Design review of a nanobody against ribosomal protein L22

The target is 60S ribosomal protein L22 from Candidatus Bathyarchaeota: MEITVDASELKDEGKEVIQGLADFMKEKTRAEVTNESNKVKVKGETITVTKKYLRVLVKKYLHKAELKEYYRVISGDEDTLKIKERKIEED

The starting binder is a nanobody (VHH): EVQLVESGGGLVQTGGSLRLSCTASGSLASLDIMGWYRQVPGTQYELVAGITSTGTTTYEDSVKGRFTISRDNAKNTLYLQMNSLKPEDTGMYYCAGHNKRIQEISWGQGTQVTVSS

The site spans two target loops, around Arg30 and from Glu45 to Thr50, and helical residues including Lys28, Lys52, Tyr53 and Val56. The nanobody meets it with CDR1, CDR3 and framework residues Gln44, Tyr45, Leu47 and Trp107. Numbering is sequential along each chain and follows no antibody scheme. All structures and binding effects here, however plausible, are computed rather than measured. Each variant is built on the best design so far, the incumbent, and compared with it.

The first variant is I105L, in CDR3, where Ile105 packs against the target's Thr48 and Tyr53. Computationally, it binds less well than the incumbent. No reliable pose emerges. Leucine keeps the size and hydrophobicity but moves the branch point, which may fit less well in this starting context.

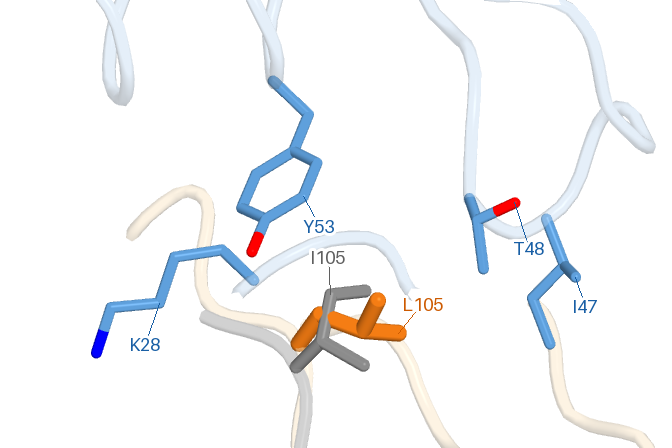
I105L near target Lys28, Ile47, Thr48 and Tyr53, with the old side chain gray, the new one orange and the target's residues blue. The close-ups each come from a single predicted structure, whose polar contacts are dashed; the discussion ignores those that don't recur across predictions.

G35V+I105N changes Gly35 in CDR1, which only grazes target Ile47, along with Ile105 and its packing on Thr48 and Tyr53. Carrying both, the modelled complex appears less stable than the incumbent's. Its pose is uncertain, and either added bulk at 35 or lost hydrophobic surface at 105 could be responsible.

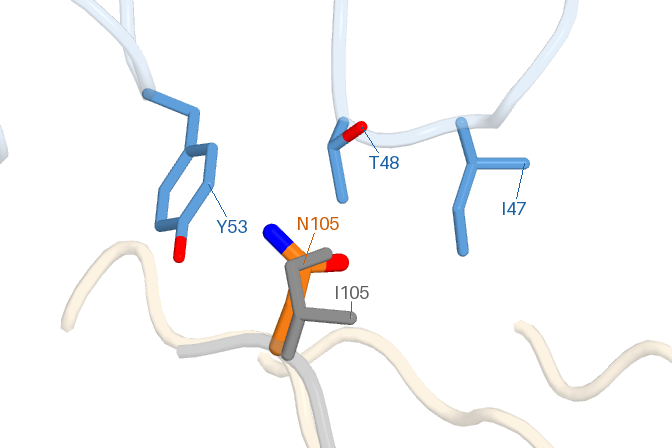
I105N beside target Ile47, Thr48 and Tyr53.

Q103L replaces a CDR3 glutamine that lies against the target's Lys52, Tyr53 and Val56 and hydrogen-bonds to the Tyr53 backbone. The predicted consequence for complex formation is a loss. The binder cannot be placed with confidence. Leucine offers packing but no side-chain hydrogen bond, so the amide may matter here.

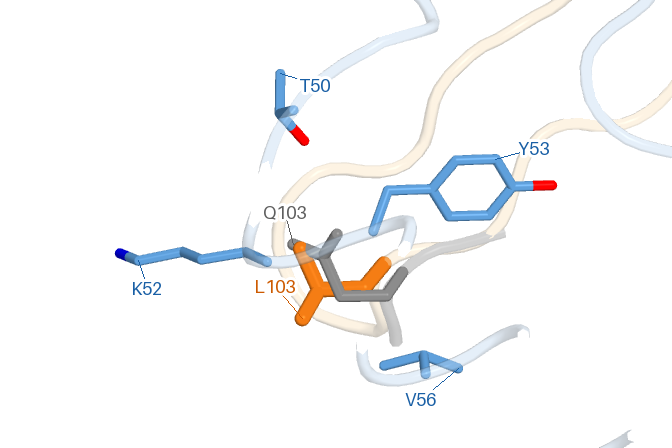
Q103L among target Thr50, Lys52, Tyr53 and Val56.

G35M+I105L alters the glycine next to target Ile47 and the isoleucine on Thr48 and Tyr53. With these in place, the binder is predicted to underperform the incumbent, again without a dependable pose. I105L already loses by itself, so all we learn about methionine is that it does not rescue it.

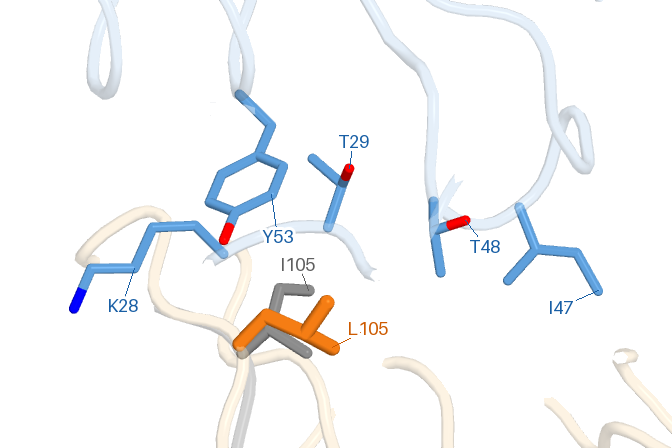
I105L with target Lys28, Thr29, Ile47, Thr48 and Tyr53.

I105N alone puts a small amide where isoleucine touches the target's Thr48 and Tyr53. Our model suggests that it hinders recognition of the target. There is no trustworthy pose to inspect, but a polar group is probably a poor partner for a threonine methyl and an aromatic ring.

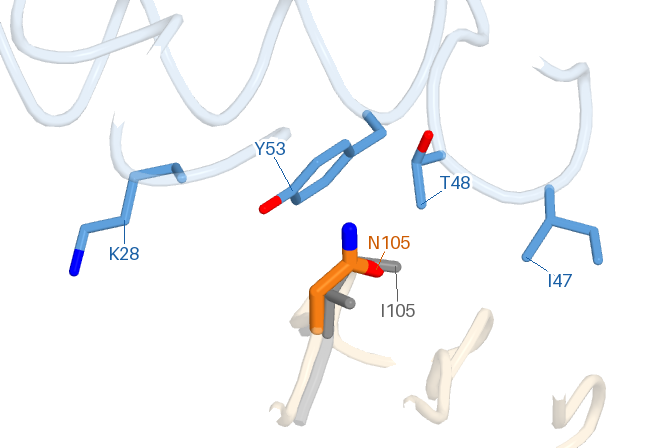
I105N near target Lys28, Ile47, Thr48 and Tyr53.

G35D adds a carboxylate where the binder's glycine just brushes target Ile47. Predicted binding goes down sharply, and no convincing pose remains. A charge beside a hydrophobic side chain would be costly to strip of water, and there may be little room for it.

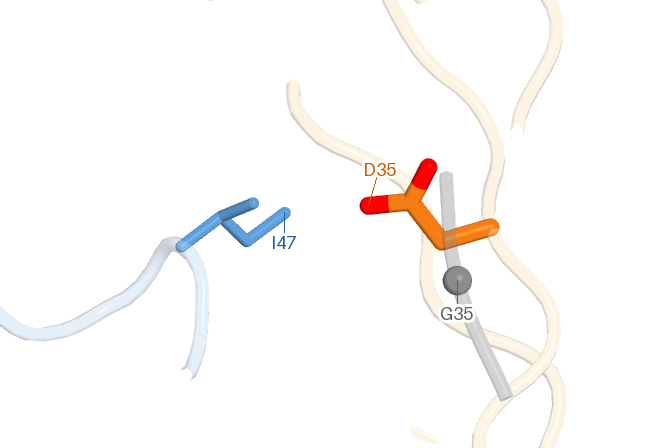
G35D next to target Ile47.

Q103N shortens the glutamine that contacts the target's Lys52, Tyr53 and Val56 and bonds to the Tyr53 backbone. Computationally, this binder compares unfavorably with the incumbent, and its placement is unresolved. Together with Q103L, this suggests that the position needs both the amide and the reach of glutamine.

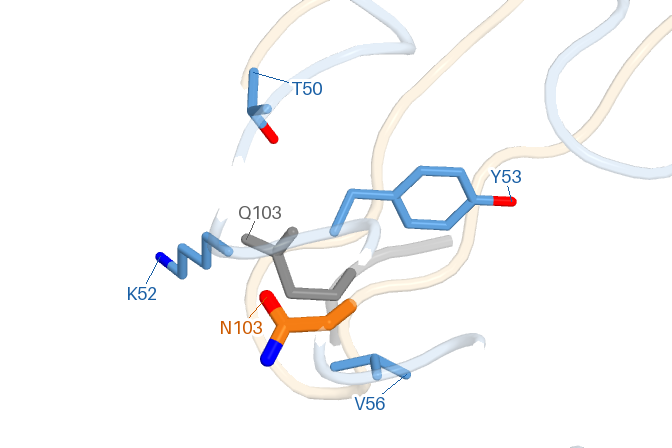
Q103N among target Thr50, Lys52, Tyr53 and Val56.

I33Y+G35K changes two CDR1 residues facing target Ile47: Ile33 packs against it and Gly35 skims it. The predicted complex appears far less stable than the incumbent's, with no credible pose. A large ring and a long charged chain may crowd this spot, though their effects cannot be separated.

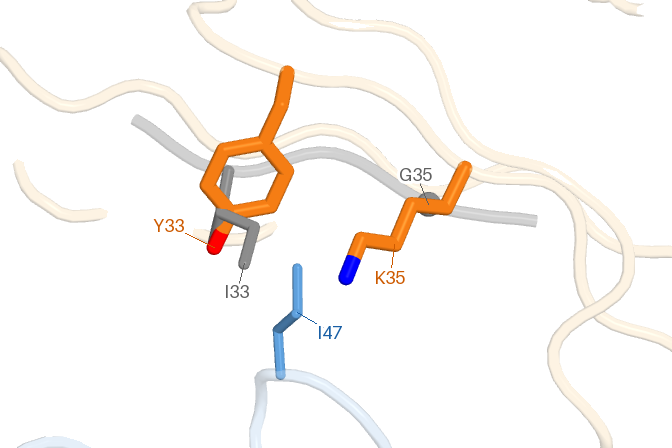
I33Y+G35K beside target Ile47.

I33N+G35S+I105W alters both of those neighbors of target Ile47, plus the isoleucine resting on Thr48 and Tyr53. The computed effect on complex formation is a loss. With three mutations and no settled pose, the cause is unclear. The starting design remains the incumbent.

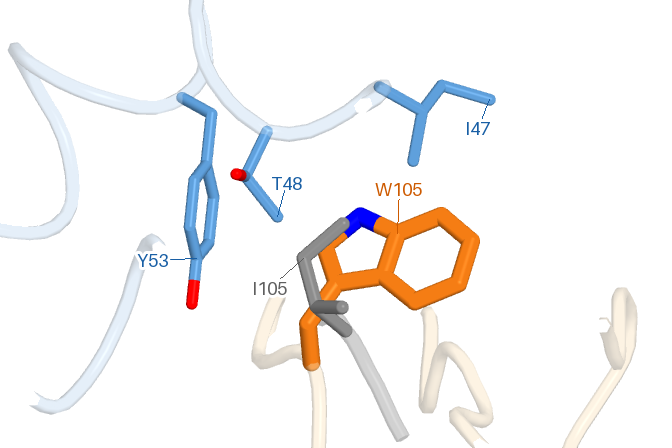
I105W near target Ile47, Thr48 and Tyr53.

I33Q replaces the CDR1 isoleucine that packs on target Ile47. With it in place, the binder is predicted to outbind the incumbent. Gln33 still lies against Ile47 and now hydrogen-bonds to its backbone. Glutamine's methylenes likely preserve the packing while its amide satisfies an exposed backbone group in the loop. I33Q is carried forward.

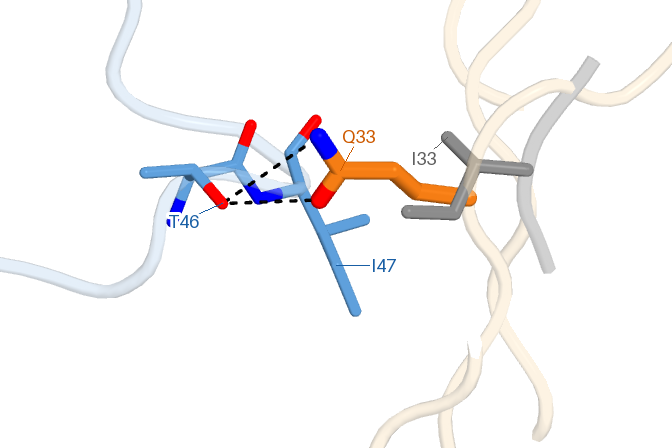
I33Q with target Thr46 and Ile47.

G35S gives a small side chain to the glycine at the edge of target Ile47. Our model suggests that it weakens recognition. Ser35 is itself hardly in contact, but the framework contacts rearrange. The binder's Tyr37 gains packing on target Thr46 and a hydrogen bond to the Ile47 backbone, and its Tyr45 bonds to target Arg30. Meanwhile the binder's Leu47 comes away from target Glu45 and Ile47. The new hydrogen bonds apparently do not make up for that lost packing.

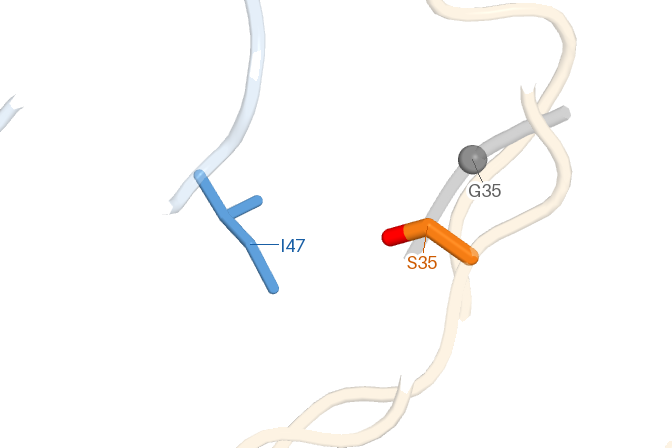
G35S next to target Ile47.

T58N+H98N pairs a change in CDR2, where Thr58 has no lasting target contact, with one in CDR3, where His98 hydrogen-bonds to the backbone of target Ile47. Predicted binding goes up. Asn98 keeps that bond and Asn58 stays clear of the target. The smaller amide may fit the loop more comfortably, but the contacts do not explain the gain and neither mutation is tested alone. Both are carried forward.

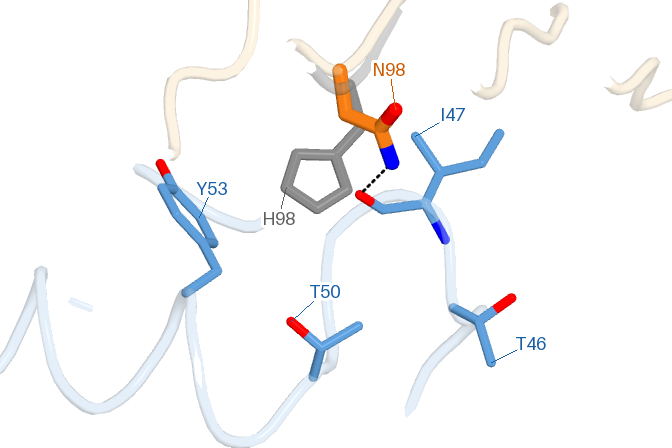
H98N near target Thr46, Ile47, Thr50 and Tyr53.

T54S+E104S+I105L changes three residues. Thr54 in CDR2 makes no steady contact. Glu104 in CDR3, which forms a salt bridge with target Lys60 in the starting design, by now only grazes Tyr53. Ile105 packs on the target's Thr48 and Tyr53. Computationally, the variant binds better than the incumbent, and all three mutations are kept. The serines make essentially the same contacts as their predecessors, while Leu105 adds target Ile47 to its packing. The binder's Gln33 loses its bond to the Ile47 backbone. Since I105L loses on the starting design, any benefit from leucine presumably depends on the other mutations, old or new.

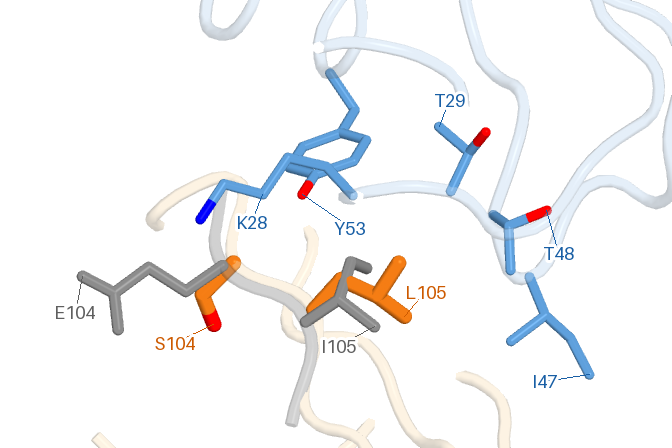
E104S+I105L with target Lys28, Thr29, Ile47, Thr48 and Tyr53.

Q33A+L105Q replaces Gln33, which in this incumbent hydrogen-bonds to target Thr46 and packs on Thr46 and Ile47, and Leu105, which covers Ile47, Thr48 and Tyr53. The modelled complex appears much less stable than the incumbent's. The binder adopts a different pose, with Ala33 touching only target Ile47 and Gln105 moving to Thr50. Giving up a polar anchor and a hydrophobic one together probably lets it slip.

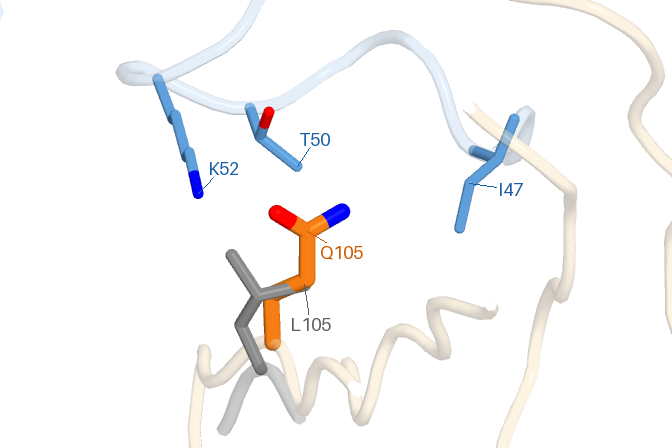
L105Q near target Ile47, Thr50 and Lys52, with the old binder laid onto the new pose.

A29S+R101K changes Ala29 in CDR1 and Arg101 in CDR3, neither in steady contact with the target. The prediction for complex formation is no real difference. The new residues also stay off the target, which likely explains the tolerance, and the incumbent stands.

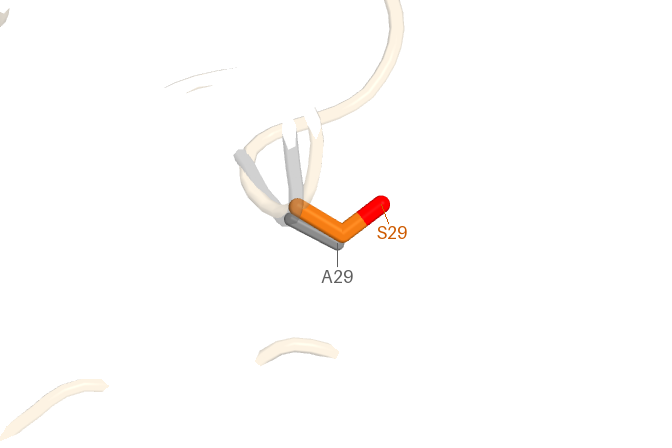
A29S, with no target residue close enough to draw.

T56S removes a methyl from a CDR2 threonine with no persistent target contact. With it in place, the binder is predicted to roughly match the incumbent. Ser56 makes no lasting contact either, and the mutation is not kept.

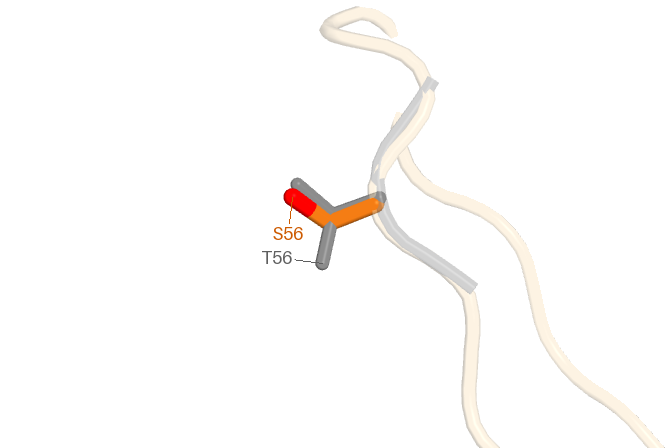
T56S, with no target residue near enough to show.

G35R+Q103L+L105P replaces the glycine bordering target Ile47, the glutamine that bonds to Tyr53 and lies along Lys52 and Val56, and the leucine over Ile47, Thr48 and Tyr53. Our model suggests that this severely hinders recognition, and it yields no reliable pose. Any of the three could contribute: arginine adds bulk and charge, leucine removes an amide, and proline constrains the CDR3 backbone.

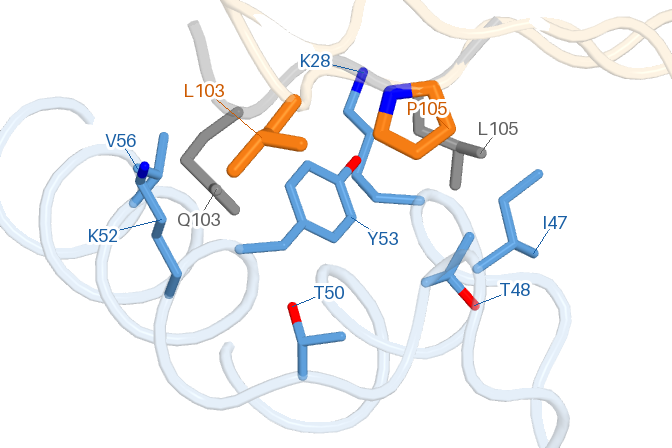
Q103L+L105P among target Lys28, Ile47, Thr48, Thr50, Lys52, Tyr53 and Val56.

Q33I restores the starting isoleucine where glutamine bonds to target Thr46 and packs on Thr46 and Ile47. Predicted binding falls steeply, and the pose becomes uncertain. This reversal isolates position 33 and suggests that hydrophobic packing alone is not enough there, even with the other retained mutations.

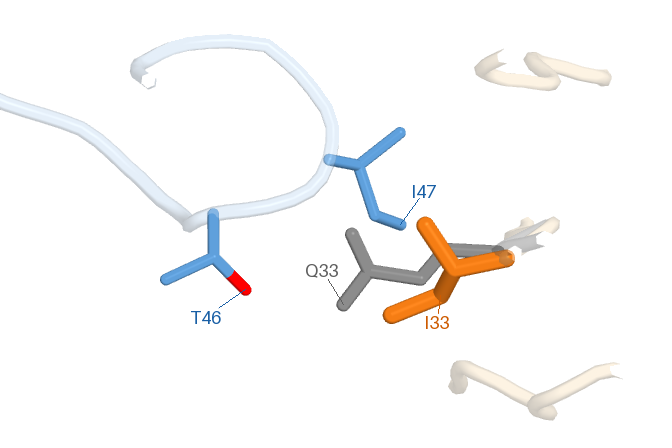
Q33I beside target Thr46 and Ile47.

The best design overall is I33Q+T54S+T58N+H98N+E104S+I105L. It is predicted to bind far better than the start, through a confidently modelled interface. Its sequence is: EVQLVESGGGLVQTGGSLRLSCTASGSLASLDQMGWYRQVPGTQYELVAGITSSGTTNYEDSVKGRFTISRDNAKNTLYLQMNSLKPEDTGMYYCAGNNKRIQSLSWGQGTQVTVSS

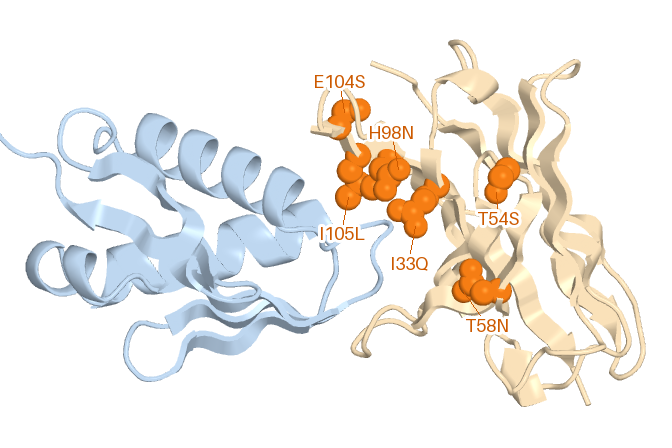
The final complex, with the target pale blue, the binder pale orange and the side chains that differ from the start as orange spheres.

The predictions favor a binder that combines packing with hydrogen bonds along the target's Thr46 to Thr48 stretch and the helix at Tyr53. Glutamine at binder position 33 has the clearest support, bonding to target Thr46 while lying against Ile47. Gln103 seems to need both its length and its amide to engage Tyr53. Position 105 favors a medium-sized aliphatic side chain, with leucine in the final context and isoleucine in the starting one. Asn98 bonds to the target's Ile47 backbone, although its own share of the gain is unknown.

The framework supplies the rest, and none of these residues is mutated here. The binder's Tyr45 rests on target Arg30, its Leu47 on Glu45 and Ile47, and its Trp107 on Arg30 and Thr48 while bonding to the Lys28 backbone.

The predictions argue against any side chain at binder position 35, since even serine loses and every variant with a charge there loses heavily. They also disfavor isoleucine at 33, leucine or asparagine at 103, and polar residues at 105. The starting salt bridge from Glu104 appears dispensable, and conservative changes at 29, 56 and 101 make little predicted difference.